# Mutations in a nanobody designed against an Enterobacterales DNA-binding protein

The target was a DNA-binding protein from Enterobacterales.

Target sequence: MANYGLFVKGKMLGARQRPKVNGQGYYNEIGVGLEIPDGFGGTKSDQVIIRVSQSLVNAGLMNQANSFVGKLVQIPVYVRAWSMEGRDGVTYNLSNDAAITEIKG

Starting nanobody sequence, numbered sequentially along the chain: QVQLQESGGGLVQPGGSLRLSCAASGSISSIDIVGWYRQVPGKERELVATILPSGSTGFADSARGRFTISRGNAKNTVYLQMNNLKPEDTAVYYCWSKPGEGFGAGTWGQGTQVTVSS

Predicted structure:
Amino acid sequence: MANYGLFVKGKMLGARQRPKVNGQGYYNEIGVGLEIPDGFGGTKSDQVIIRVSQSLVNAGLMNQANSFVGKLVQIPVYVRAWSMEGRDGVTYNLSNDAAITEIKG
Amino acid sequence: QVQLQESGGGLVQPGGSLRLSCAASGSISSIDIVGWYRQVPGKERELVATILPSGSTGFADSARGRFTISRGNAKNTVYLQMNNLKPEDTAVYYCWSKPGEGFGAGTWGQGTQVTVSS
């Protein structure tokens, strides 16, 4: 497991399989809950969606993620930027050698 | 509310086979994301196998090549076929499931004991 790189740290929400808009197949996703500053001295809830490759699905990562629901985790990711029709964003992807690690605080 | 019941556990010799079943009951129409886990006393539950709504399957390294997972004709049953069993496969096996498109808590079954001993 990589000890360095880009990570998402937050509360594990679990894994889901979401049908693609075109009806051809599914997105495999892990959700991580965040608490981020709201600009007024408090926090707001947010979430990060992390895509899971088919090879990691075959390795059981989806159910591994579900076994950590509610726990504070650190998840290695890589980021791909996209831009389309005046919109832009990023997709977070679970690193190919990933393991989901529970962390304390 | 989903209730899950595992069955098919038992005592088997090394090299033998068992088929575990996980059946859902109550108000559910199907089991969506399904995982089989196992637990040895004093250790954490560990993933063994998963099957997703798409039909995609996944396995822990310890199970790959020896175990298979499939759905029954109705969407409320999942099977774990365990072949070439080894003493280290001895554990309580649990079925777990949740709806496929959302996040959130799933439901655990009661567990079924598998014992591999000569």
């Amino acid at each position: 497991m990589a000890n360095y790189g880009l990570f998402v740290k937050g509360k594990m929400l679990g894994a889901r399989q979401r049908p693609k808009v075109n009806g051809q197949g599914y997105y495999n996703e892990i959700g991580v809950g965040l608490e981020i500053p709201d600009g007024f001295g408090g926090t707001k809830s947010d979430q990060v969606i992390i895509r899971v490759s088919q090879s990691l699905v075959n390795a059981g990562l989806m159910n591994q993620a579900n076994s950590f629901v509610g726990k504070l985790v650190q998840i290695p990711v890589y980021v791909r930027a996209w831009s389309m029709e005046g919109r832009d964003g990023v997709t977070y992807n679970l690193s190919n050698d990933a393991a989901i690690t529970e962390i304390k605080g | 509310q989903v209730q899950l019941q595992e069955s098919g556990g038992g005592l088997v010799q090394p090299g033998g086979s068992l088929r575990l079943s996980c059946a859902a009951s109550g108000s559910i129409s199907s089991i969506d994301i399904v995982g089989w886990y196992r637990q040895v006393p004093g250790k954490e539950r560990e993933l063994v196998a998963t099957i997703l709504p798409s039909g995609s399957t996944g396995f822990a390294d310890s199970a790959r090549g020896r175990f298979t997972i499939s759905r029954g004709n109705a969407k409320n049953t999942v099977y774990l076929q365990m072949n070439n069993l080894k003493p280290e496969d001895t554990a309580v096996y649990y079925c777990w499931s949740k709806p496929g498109e959302g996040f959130g808590a799933g439901t655990w079954g009661q567990g079924t004991q598998v014992t591999v001993s000569s």

All structures and outcomes were computed rather than measured, with each mutation's effect inferred from how a structure prediction model scored the interface.

## S54K

The CDR2 mutation S54K was predicted to weaken binding greatly relative to the starting design, which served as the baseline. Binder S54 had hydrogen-bonded to target Q17 through both backbone and side chain while resting against target Y26. With lysine there, the nanobody could not be placed reliably. A long, charged side chain was probably a poor substitute for a small hydroxyl group held close to the backbone. The mutation was dropped.

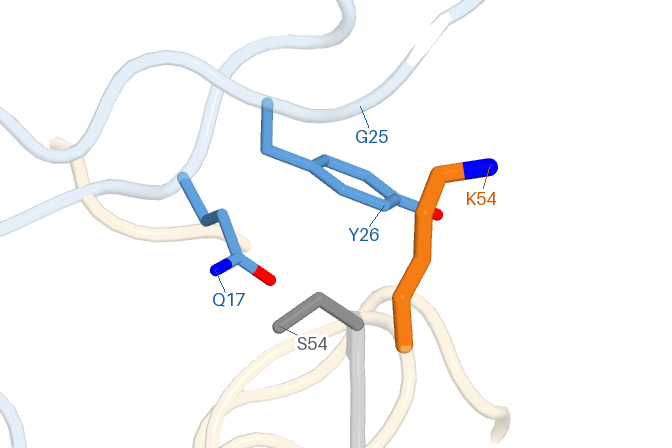
S54K is shown laid onto the earlier design's pose, with the old side chain gray, the new one orange, and target Q17, G25 and Y26 blue. The close-ups each come from a single predicted structure, whose polar contacts are dashed; the description keeps to bonds found in a majority of the models.

## G35D/S54Y

G35D/S54Y was far inferior to the baseline by the score and was discarded. Binder G35, in CDR1, had only grazed target N63, whereas binder S54 had engaged target Q17 and Y26. No dependable complex emerged for the variant. Aspartate may have added a charge where there was little room, or tyrosine may have been too bulky for the serine site, but the two effects could not be separated.

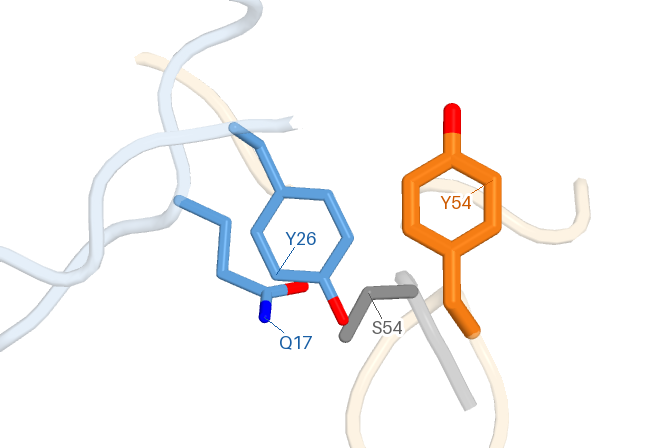
Binder mutation S54Y is shown beside target Q17 and Y26.

## F103A

F103A, in CDR3, was expected to hurt severely. The phenylalanine had lain against a broad patch of target strands formed by L13, G14, A15, R16, I30, G31 and I49. Because glycines have no side chain, the two in this patch plausibly left a shallow hollow suited to a flat ring. Alanine could fill little of that space, and the variant had no convincing placement. Binder F103 was retained.

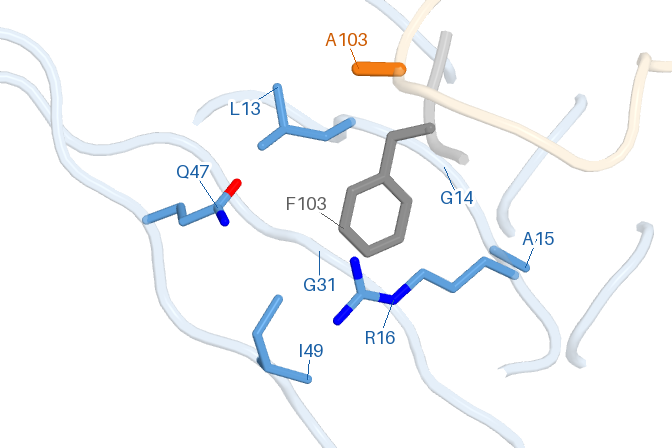
F103A appears with target L13, G14, A15, R16, G31, Q47 and I49.

## I33M

The CDR1 mutation I33M was predicted to strengthen binding. Isoleucine had contacted target R16, and methionine kept that contact while also reaching target A15. Its longer, unbranched and more flexible side chain probably fitted more closely along this strand without introducing a charge. The variant became the new baseline.

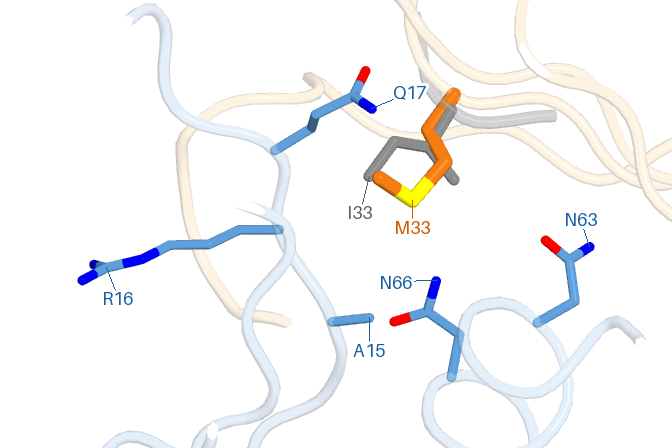
I33M is shown with target A15, R16, Q17, N63 and N66.

## E101S

E101S was predicted to be harmless, scoring about level with the baseline. The CDR3 glutamate had leaned on target P19, whereas serine only brushed target R16, Q17 and P19. Elsewhere, binder W96 gained a contact with target N63. Either the glutamate contributed little or the new contact offset its loss. With no clear advantage, the mutation was not carried forward.

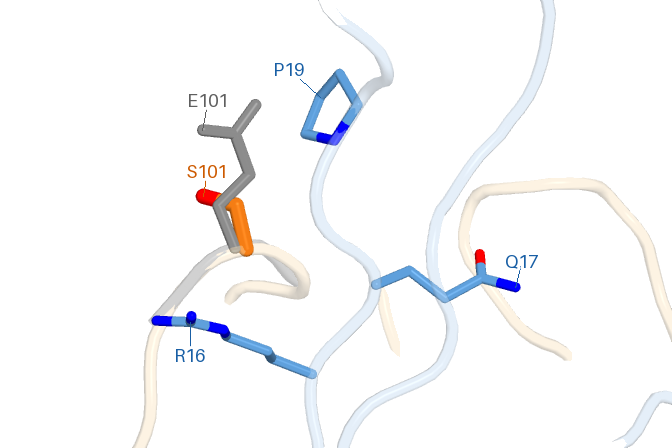
Target R16, Q17 and P19 are drawn around E101S.

## E101L/F103I

Together, E101L/F103I were predicted to be very harmful. The nanobody shifted on the target, and binder L101 contacted target A15 and R16 rather than P19. Binder I103 retained only target L13 from the patch that phenylalanine had covered. Although binder I31 gained a contact with target P19, binder M33 lost target R16, and the backbone hydrogen bonds from binder G100 to target Q17 and from binder G104 to target L13 disappeared.

A branched isoleucine may have been unable to seat CDR3 as the ring had, although the leucine could also have driven the shift. Neither mutation was kept.

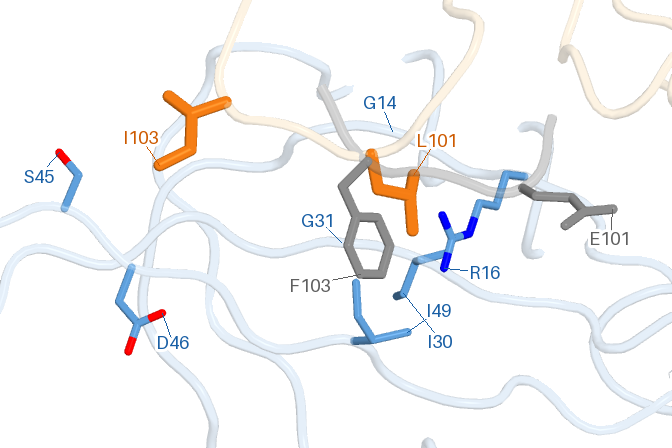
E101L/F103I is shown with target G14, R16, I30, G31, S45, D46 and I49, with the old binder laid onto the new pose.

## S54Q

By the score, S54Q was far inferior to the baseline. The variant had no reliable placement in which to check whether serine's contacts with target Q17 and Y26 survived. Glutamine can both donate and accept hydrogen bonds, so polarity alone seemed insufficient here, and serine's short reach probably mattered. The baseline was unchanged.

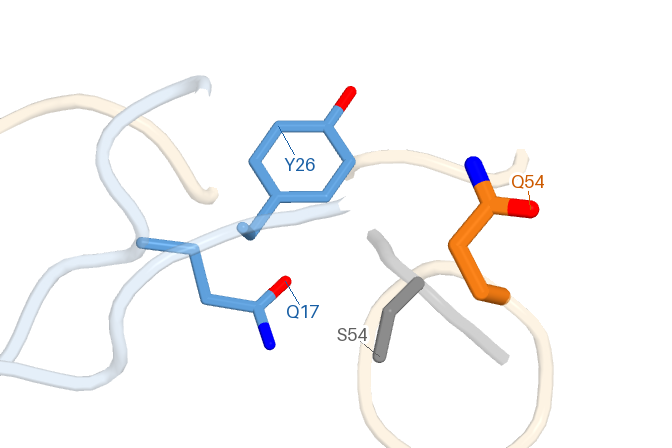
Binder S54Q is drawn next to target Q17 and Y26.

## L52T

L52T, in CDR2, was expected to hurt and was not adopted. Leucine had bridged target Q17, on a strand, and target M62, on a helix. Threonine stayed against Q17 and added a hydrogen bond to it but no longer reached M62. The hydrogen bond from binder T50 to target N63 was also lost. The new polar contact apparently did not make up for leucine's hydrophobic reach.

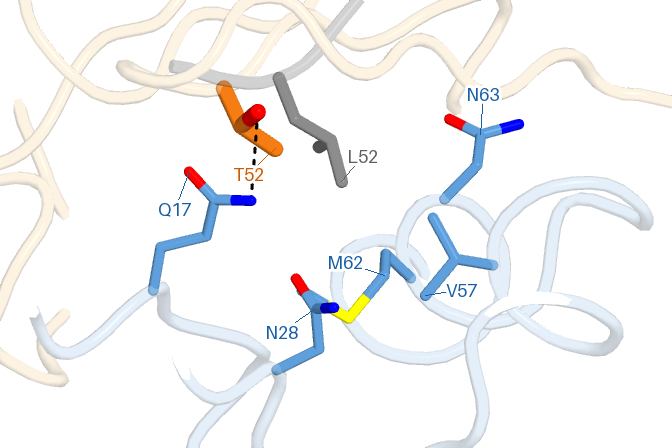
L52T appears among target Q17, N28, V57, M62 and N63.

## S54E

S54E was predicted to weaken binding. Glutamate preserved the backbone and side-chain hydrogen bonds to target Q17 and the contact with target Y26, and it added packing against Q17. The contacts therefore did not explain the decline. One possibility was the cost of immobilizing a longer, charged side chain and partly removing it from water. Serine stayed in the baseline.

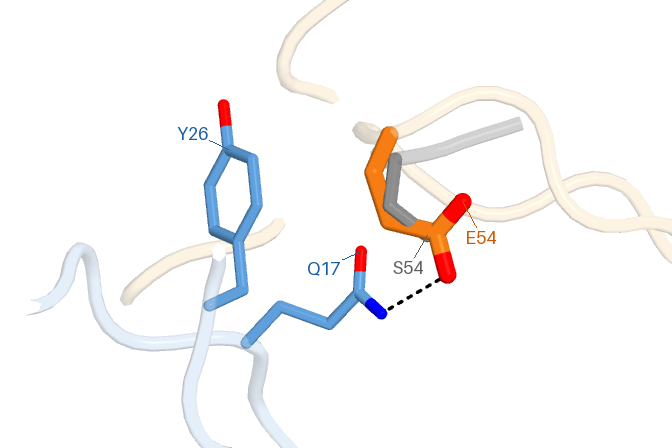
Target Q17 and Y26 are shown alongside S54E.

## S54Q/F103L

The S54Q/F103L variant was expected to hurt badly and was set aside. It altered both the serine that bonded to target Q17 and the ring that covered the patch around target G14 and G31, and no trustworthy complex was obtained. Since S54Q alone had already been far inferior, this result could not show whether leucine was tolerated at binder position 103.

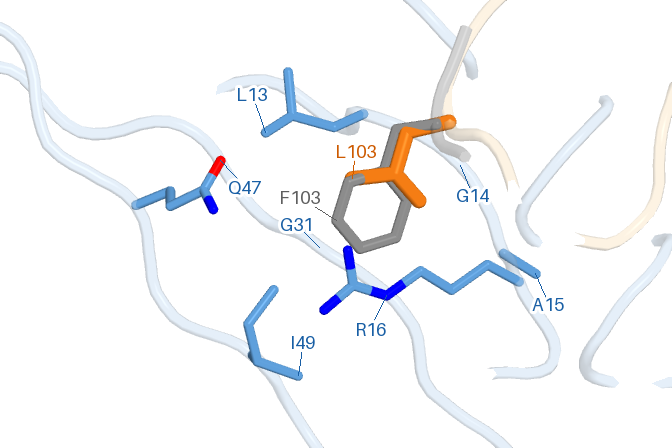
F103L is shown with target L13, G14, A15, R16, G31, Q47 and I49.

## L52I

L52I was inferior by the score. Like threonine, isoleucine kept contact with target Q17 but lost target M62, and binder T50 again lost its hydrogen bond to target N63. Both replacements branch at the first side-chain carbon, whereas leucine branches one carbon farther out. Their shared losses suggested that shape mattered here beyond hydrophobicity, and binder L52 was kept.

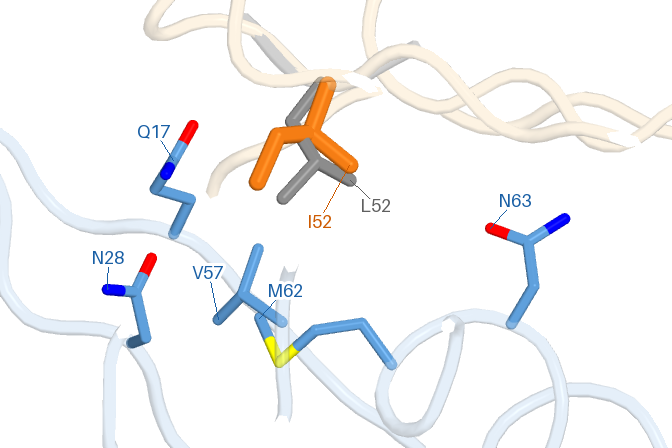
L52I is drawn with target Q17, N28, V57, M62 and N63.

## S56N

The CDR2 mutation S56N was predicted to leave binding essentially unchanged. Asparagine maintained serine's hydrogen bond to target Q54 and added a contact with target V57 in the same helical region. The site appeared to accept either small polar residue, with no evident benefit from the extra contact. The baseline kept S56.

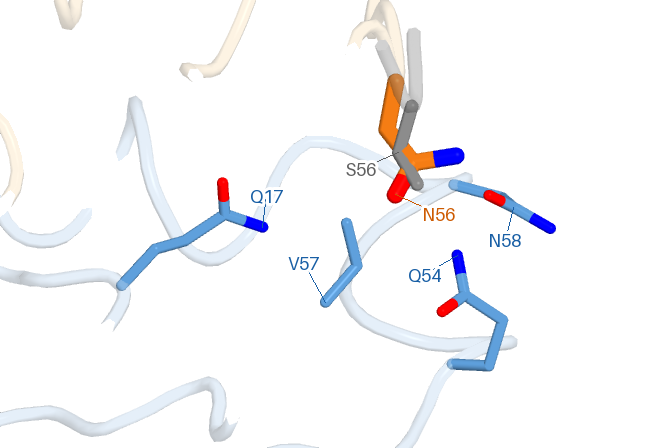
S56N appears beside target Q17, Q54, V57 and N58.

## M33I/P99D

M33I/P99D was predicted to be harmful and was rejected. Binder M33 had contacted target A15 and R16, but the restored isoleucine made no consistent contact. Binder position 99, in CDR3, had no stable target partner as either proline or aspartate. Undoing the earlier methionine gain plausibly contributed, though losing proline's rigidity or adding a charge could also have disturbed the loop.

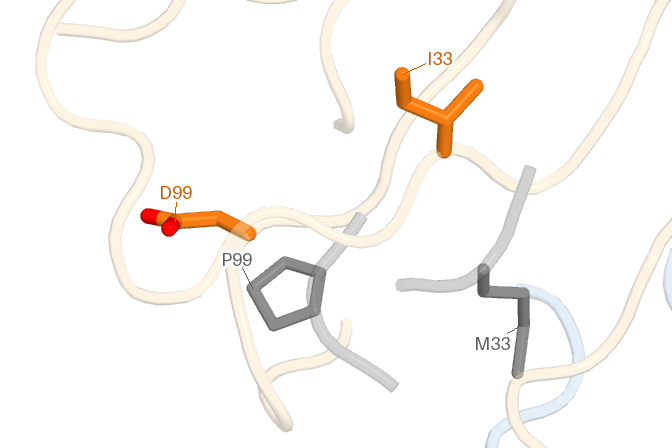
M33I/P99D is shown with the old binder laid onto the new pose and no target residue near enough to draw.

## T50R

T50R, in CDR2, was predicted to weaken binding sharply. Threonine had sat against target N63 and hydrogen-bonded to it, whereas the arginine variant could not be positioned with confidence. The much longer, positively charged side chain probably did not fit where the nanobody closely approached the target helix. Binder T50 was retained.

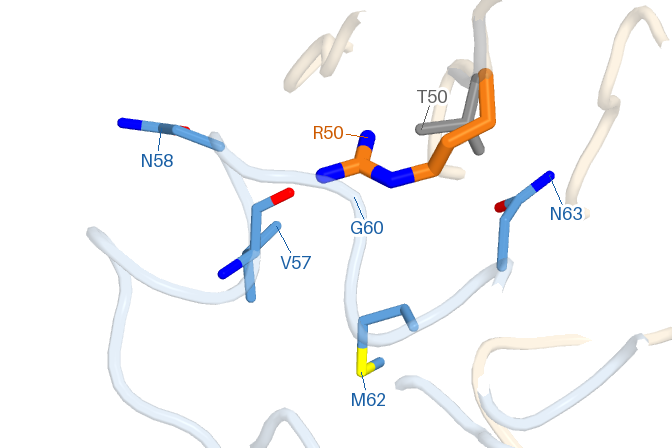
T50R is laid onto the earlier design's pose, with target V57, N58, G60, M62 and N63.

## K98G

The CDR3 mutation K98G was far inferior by the score and was dropped. Lysine had donated a hydrogen bond to the backbone of target A15. Glycine removed the side chain responsible, and no credible binding arrangement remained. The loss of that bond, greater flexibility near the base of the loop, or both could have accounted for the result.

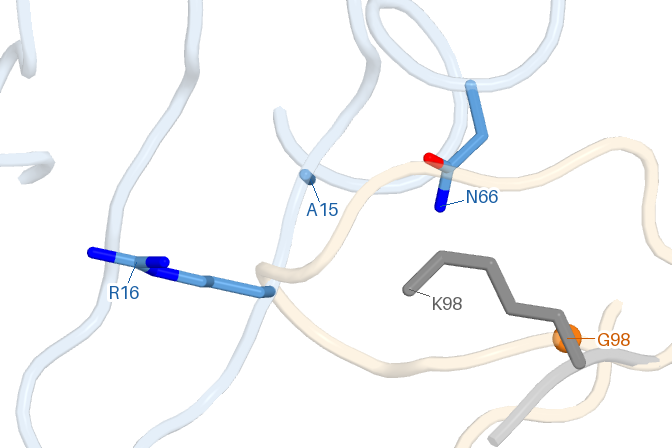
K98G is laid onto the earlier design's pose, with target A15, R16 and N66.

## G100P

G100P was expected to hurt. The CDR3 glycine had formed a backbone-to-backbone hydrogen bond with target Q17, whereas proline made no lasting contact with the target. Proline lacks a backbone amide hydrogen and restricts the shape of the chain, and either property could have prevented pairing with the target strand. The baseline kept G100.

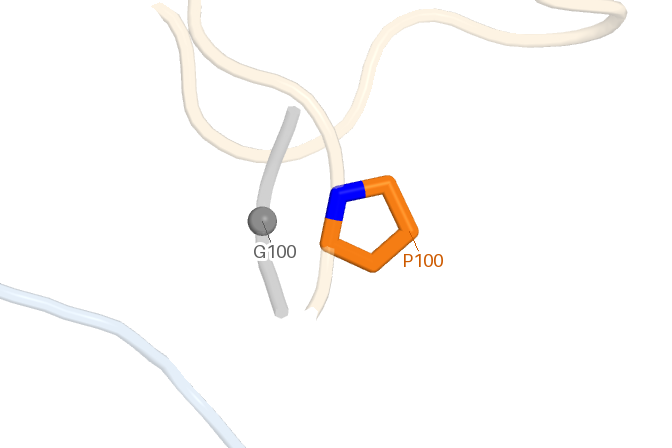
G100P is shown with no target residue close enough to be drawn.

## G58A/G102L

G58A/G102L was superior to the baseline by the score. Before and after mutation, binder position 58 in CDR2 only skimmed target V57, N58 and G60, and binder position 102 in CDR3 only skimmed target A15 and R16. The contacts thus offered no explanation. Replacing glycines may have favored the bound shape of one or both loops, but neither mutation was tested alone. Both joined I33M in the baseline.

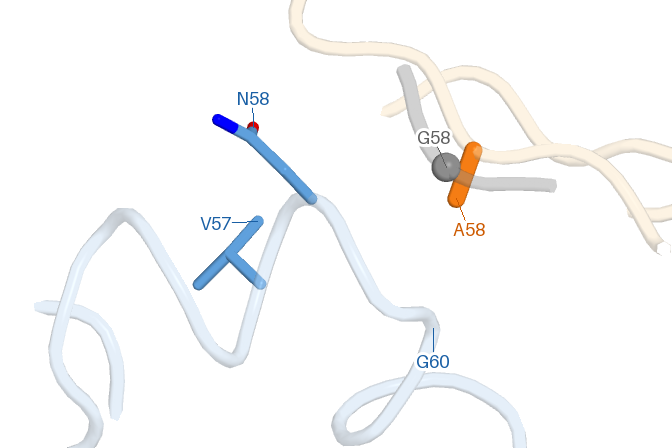
G58A is drawn with target V57, N58 and G60.

## I31G

I31G, in CDR1, was predicted to be helpful and was carried forward. Neither isoleucine nor glycine made a persistent contact with the target, so direct interactions did not account for the gain. Removing a hydrophobic side chain or freeing the CDR1 backbone might have acted indirectly.

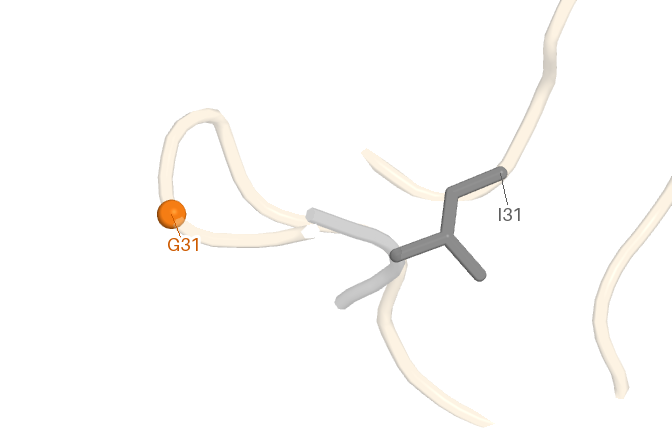
I31G is shown with the old binder laid onto the new pose and no target residue within drawing range.

## The final design and the target's preferences

The best design carried I31G/I33M/G58A/G102L. It was far superior to the starting design by the score, although confidence in its predicted interface was moderate.

Final nanobody sequence: QVQLQESGGGLVQPGGSLRLSCAASGSISSGDMVGWYRQVPGKERELVATILPSGSTAFADSARGRFTISRGNAKNTVYLQMNNLKPEDTAVYYCWSKPGELFGAGTWGQGTQVTVSS

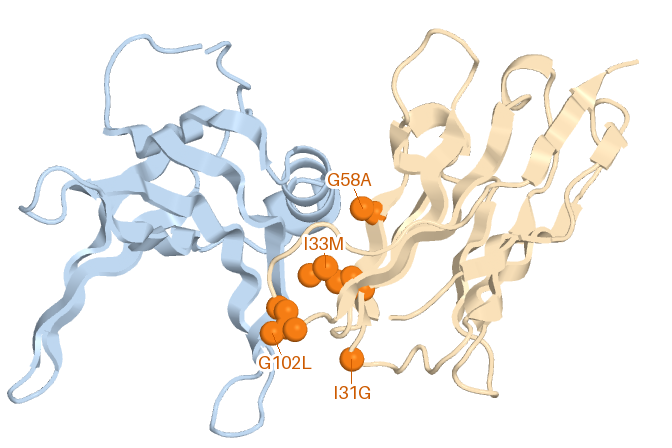
The whole final complex is shown with the target pale blue, the binder pale orange, and side chains that differ from the start as orange spheres.

In CDR3, the predictions favored an aromatic ring at binder position 103, covering the target strands around G14 and G31. Binder K98 supplied a long hydrogen-bond donor for the backbone of target A15, while binder G100 and G104 paired with the backbones of target Q17 and L13, respectively. In CDR1, flexible methionine was preferred to isoleucine at position 33, beside target R16, although its added contact with target A15 was absent from the final model.

In CDR2, the predictions favored a compact, polar T50 against target N63, leucine at position 52 to span target Q17 and M62, and a small serine at position 54 for target Q17 and Y26. Either serine or asparagine at binder position 56 could bond to target Q54. Binder Y37, L47, P53, W96 and A105 also contacted the target but, like G104, were never varied.

The predictions argued against larger residues at binder position 54, threonine or isoleucine at 52, arginine at 50, glycine at 98, proline at 100 and alanine at 103. Overall, they favored preserving the central ring and hydrogen bonds while adjusting loop positions with little or no target contact.